Mutating a Minibinder at the Surface of a DUF922 Protein

The target is a DUF922 domain-containing protein from Alphaproteobacteria, and the sequence used may represent only one domain of it.

Target sequence: MKVAETIPKPAMKTFTVKGKTIVEVFNALEKHKWWGRYRSNESARWTGSGKMMNRISVTAKPVIYLPVWANYKSVNKPSQKSWDKMLKALKKHEEHHHTIFTEEVAAWKKEMEADGDQSKSDVEAAWKAFKKNTQKAQDDYDKRTNHGEKEGVVLEQP

The starting design is a minibinder of 64 residues: QSFFDFAEYKPKTLEEYKEFLKKGVKEGLSKITLEILSGYNFDFESEEEKKEAKEIFDSVLKEQ

The two are predicted to dock like this:
């Protein structure tokens, strides 16, 4: 089985939160439900001869979402520094989700290429298992980091 | 000022990059936000262009 992968670097998207203080912007982030987000947006296609598949193409459109603080310039410097520290840690946390995804794709590619051609139904099942296992790896990372808090994804009150 | 989507804008030249940075500063984006958006939204091909982009970034952010 031949597997080709096309995984670009993530697109960056932003959303705006408002608050005149660290406490207010913290509350805005909590109301948003997530402070940052990674979405891999993966898909796959397979082709073959007759009933047997011999090629898989994996593509992704990965996206990272990060917050922008609308009032950043109008707050005191200690609050700006607290936000900056959090944002740096959050960026790294979301980038690690991308690293996990690319490593899962690479491992799956090796696994599928070690096998011979497979039926369409077997490839479909393997793809579904890959997505489930990848989601578990992503969830386990968030669990062991407490959604990044252990990596510095926190807003410290100055 | 009119709404501008900094995350969707993809400058293709160093001149467009400089204007992107100036607009971001004027609209109150932090240096770190501009670093992040710069790193994700365009990728200059040559080492010479990368060096010039860094010099432009440092110059625009230093003038704040």
């Amino acid at each position: 089985m031949k597997v080709a992968e096309t995984i670009p670097k993530p697109a960056m998207k932003t959303f705006t939160v408002k608050g005149k203080t660290i406490v207010e912007v913290f509350n805005a982030l909590e109301k948003h439900k997530w402070w940052g987000r990674y979405r891999s947006n993966e898909s796959a296609r397979w082709t073959g001869s007759g009933k047997m598949m011999n090629r898989i193409s994996v593509t992704a459109k990965p996206v990272i979402y990060l917050p922008v603080w609308a009032n950043y310039k109008s707050v005191n410097k200690p609050s700006q520094k607290s936000w900056d520290k959090m944002l740096k840690a959050l960026k790294k946390h979301e980038e690690h989700h991308h690293t996990i995804f690319t490593e899962e794709v690479a491992a799956w590619k090796k696994e599928m290429e070690a096998d011979g051609d497979q039926s369409k139904s077997d490839v479909e099942a393997a793809w579904k298992a890959f997505k489930k296992n990848t989601q578990k790896a992503q969830d386990d990372y968030d669990k062991r980091t407490n959604h990044g808090e252990k990596e510095g994804v926190v807003l410290e009150q100055p | 000022q009119s709404f501008f989507d900094f995350a969707e804008y993809k400058p293709k030249t160093l001149e467009e990059y400089k204007e992107f940075l100036k607009k971001g500063v004027k609209e109150g984006l932090s240096k770190i936000t501009l670093e992040i958006l710069s790193g994700y939204n365009f990728d200059f091909e040559s080492e010479e262009e990368k060096k010039e982009a860094k010099e432009i970034f440092d110059s625009v952010l230093k003038e704040q």

The site on the target combines loop residues Lys9 and Pro10, strand residues such as Met12, Lys13, Ile64, Leu66 and Val68, and helical residues Tyr72, Lys73, Asp84, Leu87, Lys88, Lys91 and Glu95. The binder meets it with its second helix and several loops.

However plausible they seem, all structures and binding effects here are computed, not measured. Every mutation is in the binder, and each variant is made from and compared with the reference, the best design so far.

1. Consider Leu29 to Trp with Ile32 to Arg. Relative to the starting design, predicted affinity is greatly lowered, and no reliable complex emerges. In the reference, loop residue Leu29 grazes target Val68 and Lys73, while Ile32, in the second helix, rests against target Asp84 and Lys88. Arginine may be repelled by that lysine, or tryptophan may crowd the loop, but the two effects cannot be separated.

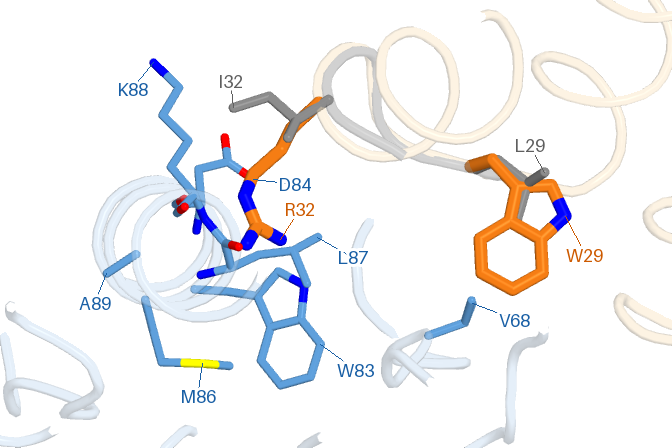
Leu29 to Trp and Ile32 to Arg, laid onto the earlier pose near target Val68, Asp84 and Lys88, with old side chains gray, new ones orange and target residues blue. Throughout, dashed lines are the polar contacts of just the one model drawn; the discussion ignores those that don't recur across predictions.

2. Following Thr33 to Ser and Ile36 to Lys, both in the second helix, predicted binding is severely impaired, with no dependable pose. Thr33 only brushes target Val68 and Leu87, but Ile36 sits among target Met12, Leu66, Leu87 and Lys91. Placing a positive charge in this largely nonpolar patch is probably costly, although the serine may contribute.

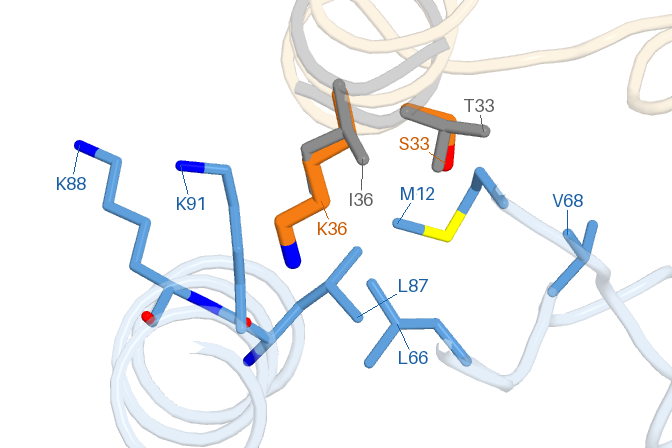
Ile36 to Lys and Thr33 to Ser, laid onto the earlier pose near target Met12, Leu66, Val68, Leu87 and Lys91.

3. With Ile32 to Asn and Asn41 to Ile, binding drops sharply in the model, and the binder's placement becomes uncertain. Asn41, also in the second helix, has only a glancing contact with target Met12. Polar asparagine at 32 may be a poor substitute for the hydrocarbon lying against target Asp84 and Lys88, but neither mutation is tested alone.

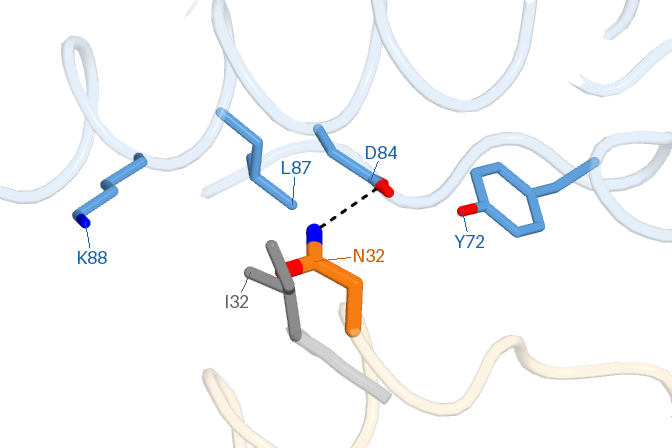
Ile32 to Asn, with target Tyr72, Asp84, Leu87 and Lys88.

4. Consider Glu8 to Trp with Tyr40 to Val. Predicted affinity is much lower, and no trustworthy pose results. Loop residue Glu8 forms a salt bridge with target Lys13. Tyr40, in the second helix, covers target Pro10, Met12, Ile64 and Glu95 and hydrogen-bonds to that glutamate. Neither replacement can supply the same polar interaction, so either could be responsible.

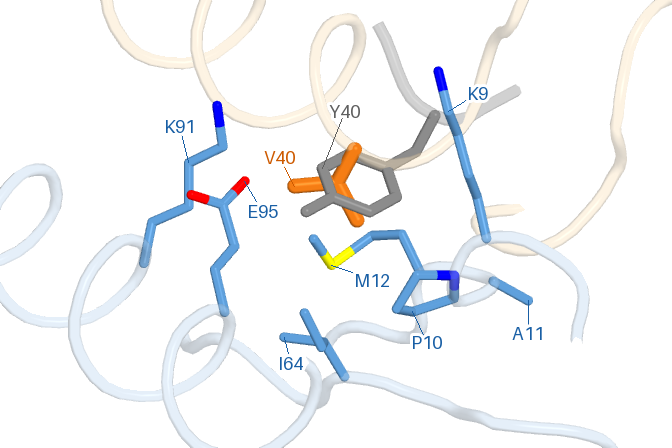
Tyr40 to Val, with target Pro10, Met12, Ile64 and Glu95.

5. Following Gly28 to Ala, the modelled complex shows greatly impaired binding and no settled geometry. This loop glycine scarcely meets target Tyr72 and Lys73, so its contacts do not explain the loss. Glycine can adopt backbone angles unfavorable to other residues, and the loop may depend on that freedom.

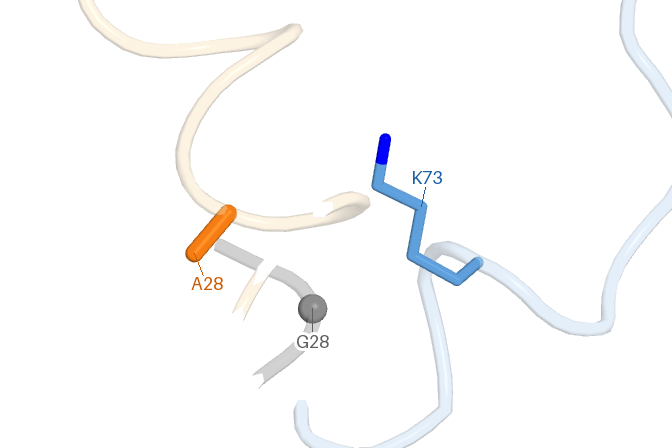
Gly28 to Ala, laid onto the earlier pose beside target Lys73.

6. With Ala7 to Leu, computed binding drops, and the pose is no longer dependable. Ala7 lies in a loop against target Lys13, the residue that also pairs with binder Glu8. A larger side chain may not fit at this close approach.

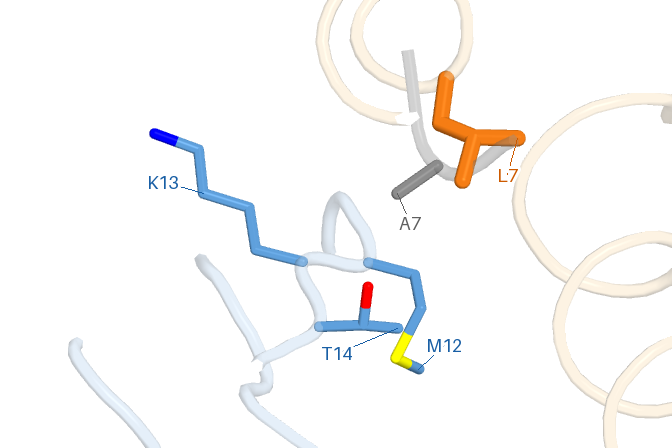
Ala7 to Leu, with target Met12, Lys13 and Thr14.

7. Consider Gln64 to Trp, at the binder's C-terminus. Predicted affinity is neither appreciably raised nor lowered. A hydrogen bond to target Lys73 gives way to packing against the same lysine, and binder Phe3 gains contact with target Val68. The exchanges seem to balance, and the starting design remains the reference.

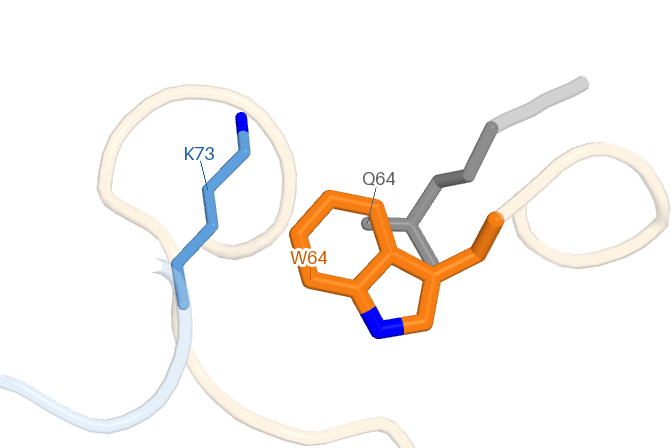
Gln64 to Trp, beside target Lys73.

8. Following Ile36 to Leu, predicted binding is severely impaired, and no convincing complex forms. Leucine matches isoleucine in size and is similarly hydrophobic, but it branches one carbon farther from the backbone. The patch formed by target Met12, Leu66, Leu87 and Lys91 thus appears to select for shape as well as nonpolar character.

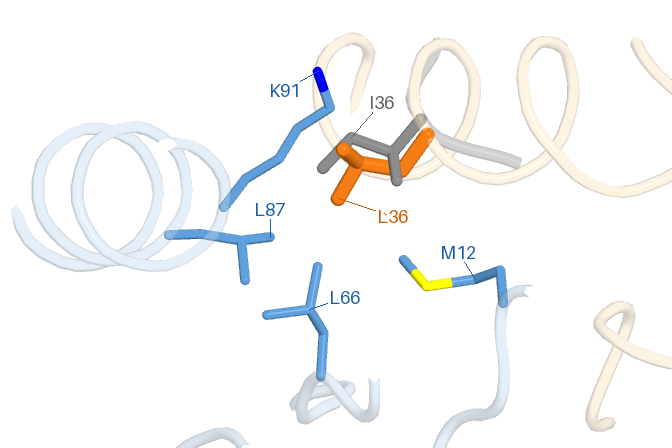
Ile36 to Leu, with target Met12, Leu66, Leu87 and Lys91.

9. With Tyr40 to Ile, binding falls in the model, and the binder has no well-defined position. Isoleucine is nonpolar, but it lacks both the flat ring that spans target Pro10, Met12 and Ile64 and the hydroxyl that can bond to target Glu95. Either omission could matter.

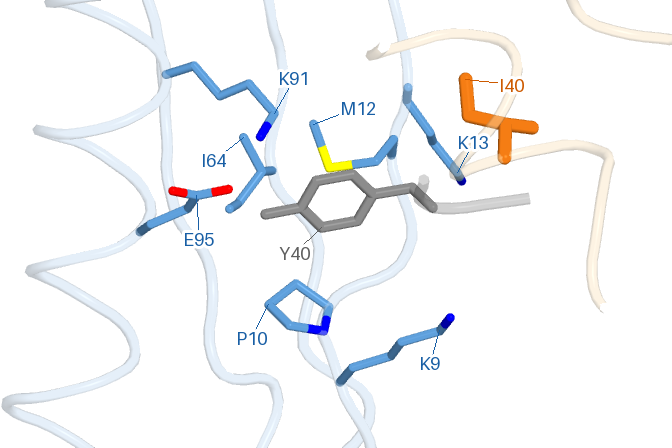
Tyr40 to Ile, with target Pro10, Met12, Ile64 and Glu95.

10. Consider Ile32 to Val. Predicted affinity is raised, and this variant becomes the reference. Valine keeps the contacts with target Asp84 and Lys88 and adds one with target Leu87. Removing a single carbon, while retaining a branched nonpolar side chain, may let the helix settle more snugly against the target.

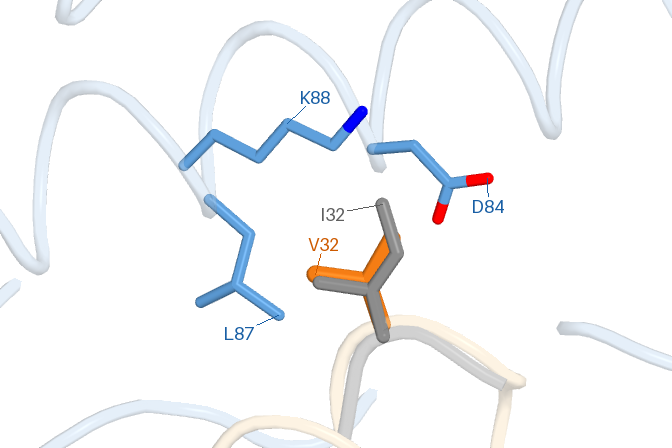
Ile32 to Val, with target Asp84, Leu87 and Lys88.

11. Following Gly28 to Ala, now in the Val32 background, predicted binding is again greatly impaired, without a reliable pose. The glycine still makes only marginal contact with target Tyr72 and Lys73. The repeated result supports the idea that this loop needs either glycine's backbone freedom or the space it leaves.

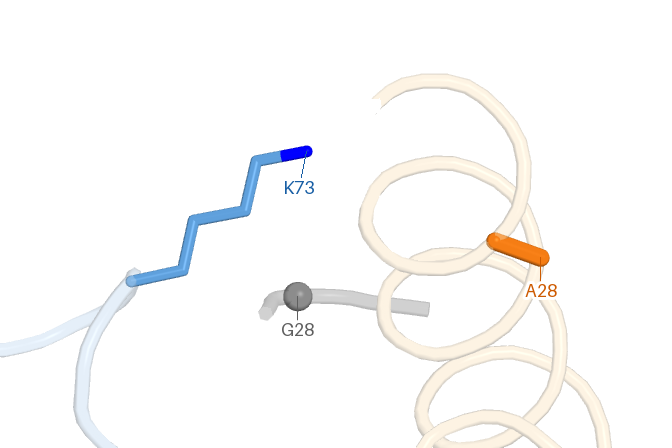
Gly28 to Ala, laid onto the preceding design's pose near target Lys73.

12. With Tyr40 to Phe, modelled binding drops steeply, and the pose becomes uncertain. In this reference, the tyrosine lies against target Lys9, Pro10, Met12 and Ile64 and hydrogen-bonds to target Glu95. Phenylalanine keeps the ring and removes only the hydroxyl, which points to that hydrogen bond as important. The valine and isoleucine tried earlier also lack this group.

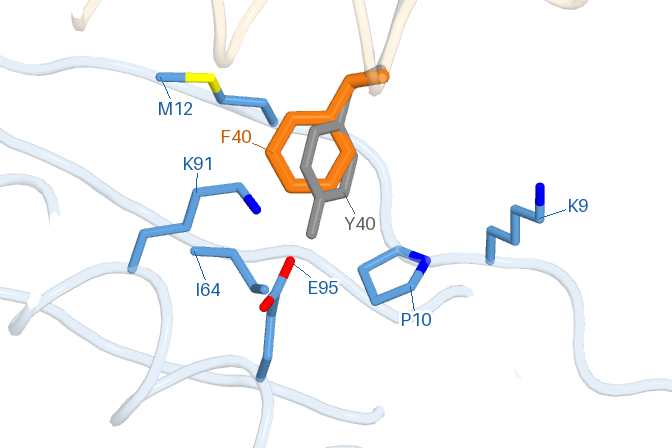
Tyr40 to Phe, with target Lys9, Pro10, Met12, Ile64 and Glu95.

13. Consider Gly39 to Glu, in the second helix. Predicted affinity is raised, and the reference now carries both Val32 and Glu39. The backbone hydrogen bond to target Lys9 persists, and the new carboxylate forms a salt bridge with target Lys91. That attraction apparently outweighs repulsion from nearby target Glu95. Glutamate also favors a helix more than glycine does, which may help.

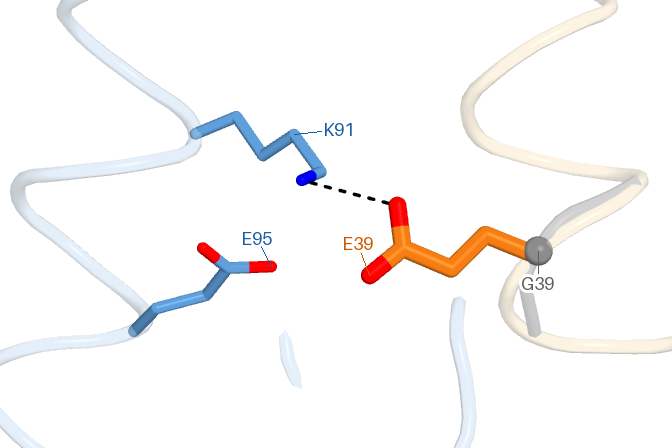
Gly39 to Glu, with target Lys91 and Glu95.

14. Following Leu29 to Phe, the modelled complex shows impaired binding. Leucine lightly touches target Val68 and Lys73, whereas phenylalanine keeps only the faint contact with Val68. So small a difference explains little, though a rigid aromatic ring may suit this loop poorly.

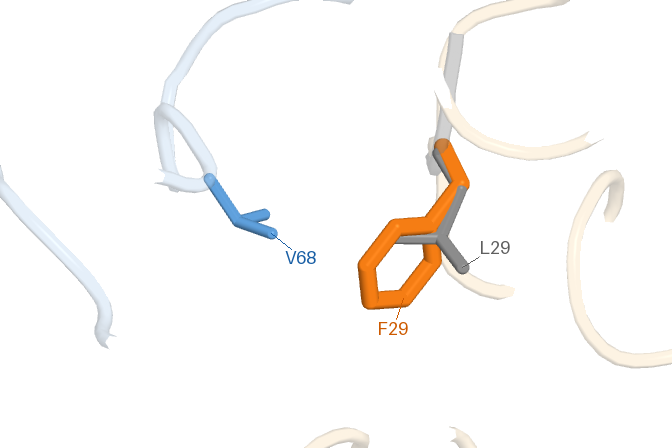
Leu29 to Phe, beside target Val68.

15. With Phe4 to Lys, computed binding holds roughly steady, and the mutation is not kept. Phe4, in the N-terminal loop, has no persistent contact with the target. The lysine just reaches target Thr14, and binder Phe3 comes to rest on target Thr16. These peripheral contacts seem to add little.

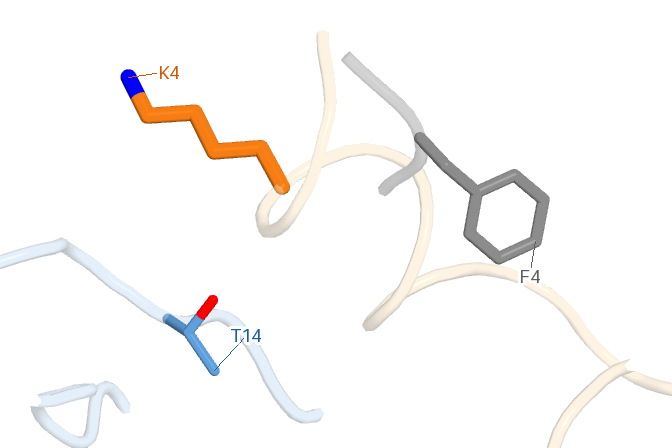
Phe4 to Lys near target Thr14, with the old binder laid onto the new pose.

16. Consider Gly28 to Val with Gln64 to Arg. Predicted affinity is greatly lowered, and no dependable complex is found. Gly28 skims target Tyr72 and Lys73, and in this reference Gln64 only grazes Lys73. The alanine results make valine the likelier cause, but arginine also brings a positive charge toward that lysine.

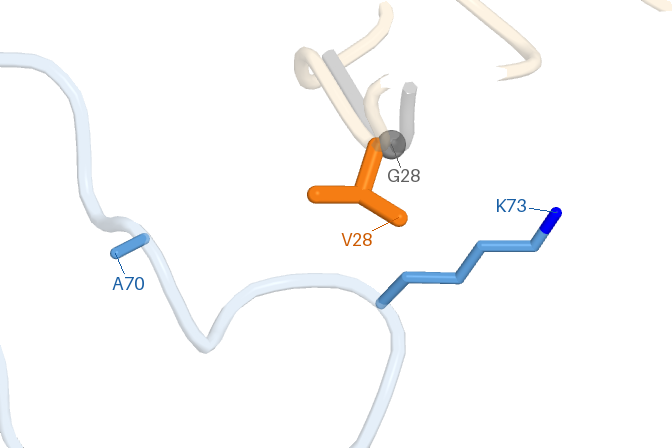
Gly28 to Val, with target Ala70 and Lys73.

17. Following Gly28 to Asp and Glu39 to Asp, predicted binding is severely impaired. Asp28 gains packing and a salt bridge with target Lys73. The shorter Asp39 keeps the backbone bond to target Lys9 but loses the bridge to target Lys91, while staying near the like charge of target Glu95. The new ion pair evidently fails to compensate, whether the cost lies in losing the glycine, shortening the glutamate or both.

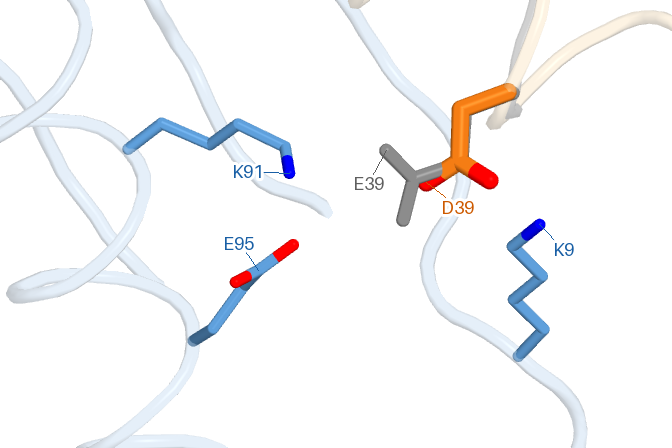
Glu39 to Asp, with target Lys9, Lys91 and Glu95.

18. With Phe42 to Trp, binding is essentially level in the model, and the reference stands. This loop position previously has no lasting target contact. Tryptophan brushes target Lys9, and binder Asp43 forms a salt bridge with the same lysine. An exposed ion pair competes with water, which may explain the lack of benefit.

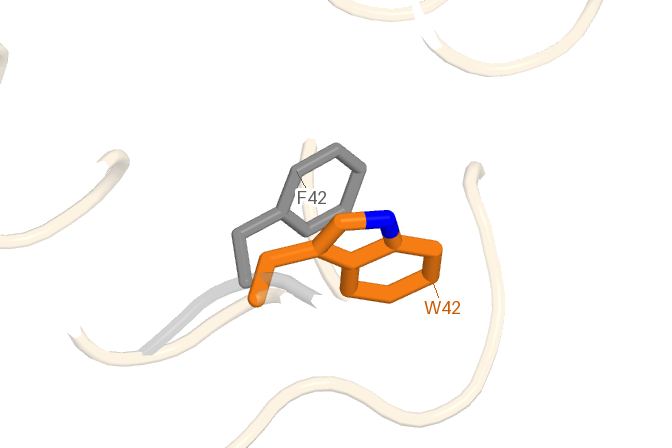
Phe42 to Trp, with no target residue close enough to be drawn.

19. Consider Lys31 to Pro with Glu52 to Lys. Predicted affinity is raised, and both mutations are kept. Lys31 makes no steady target contact, whereas Pro31 lies against target Tyr72. Binder Ser30 gains a hydrogen bond to target Asp84, and binder Tyr40 a backbone bond to target Lys9. Proline often suits both the start of a helix, as here, and an aromatic neighbor. Position 52, in the third helix, stays clear of the target, but an indirect contribution cannot be excluded.

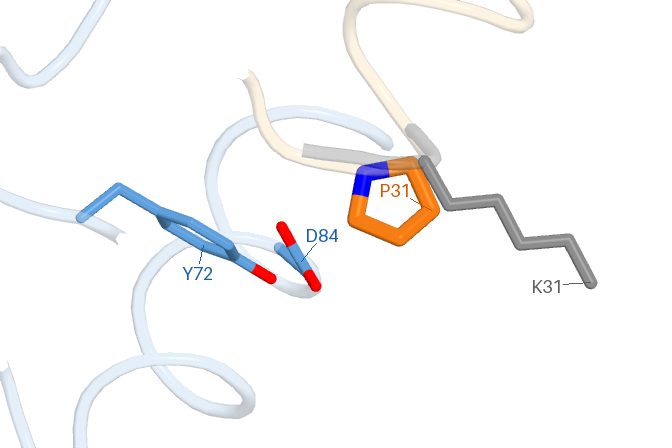
Lys31 to Pro, with target Tyr72 and Asp84.

The best design overall carries Lys31 to Pro, Ile32 to Val, Gly39 to Glu and Glu52 to Lys. Its modelled interface is well defined, and it is predicted to bind far better than the starting design.

Final sequence: QSFFDFAEYKPKTLEEYKEFLKKGVKEGLSPVTLEILSEYNFDFESEEEKKKAKEIFDSVLKEQ

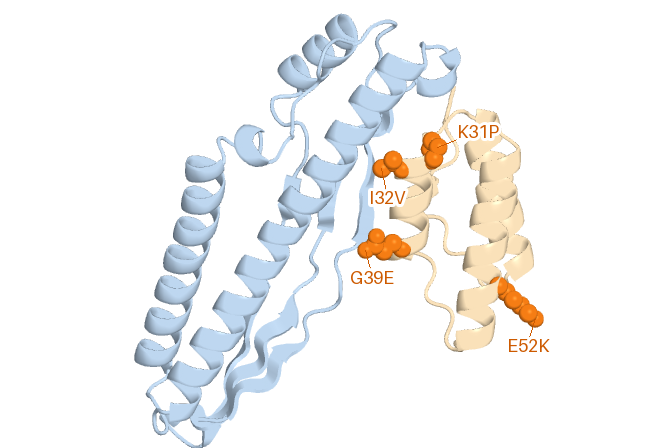
The whole final complex, with the target pale blue, the binder pale orange and the side chains that differ from the start as orange spheres.

For this target, the predictions favor an interface carried by the binder's second helix. They favor a small, branched valine at 32 against target Asp84, Leu87 and Lys88, and isoleucine at 36 against target Met12, Leu66, Leu87 and Lys91. Position 39 is best served by a glutamate long enough to reach target Lys91, and position 40 by tyrosine, with its ring on the nonpolar surface and its hydroxyl available to target Glu95.

Around this core, the favored design has a small Ala7 and an acidic Glu8 at target Lys13, Ser30 bonded to target Asp84, and Pro31 on target Tyr72, although the proline is tested only together with Lys52. The predictions argue against replacing Gly28, enlarging Ala7, putting an aromatic ring at 29, or making even the conservative swaps of Ile36 to Leu and Tyr40 to Phe. Charged or polar residues at 32 and 36 also look unfavorable, though only on the evidence of paired mutations. The extra peripheral contacts that come with mutations at 4, 42 and 64 bring no clear predicted gain.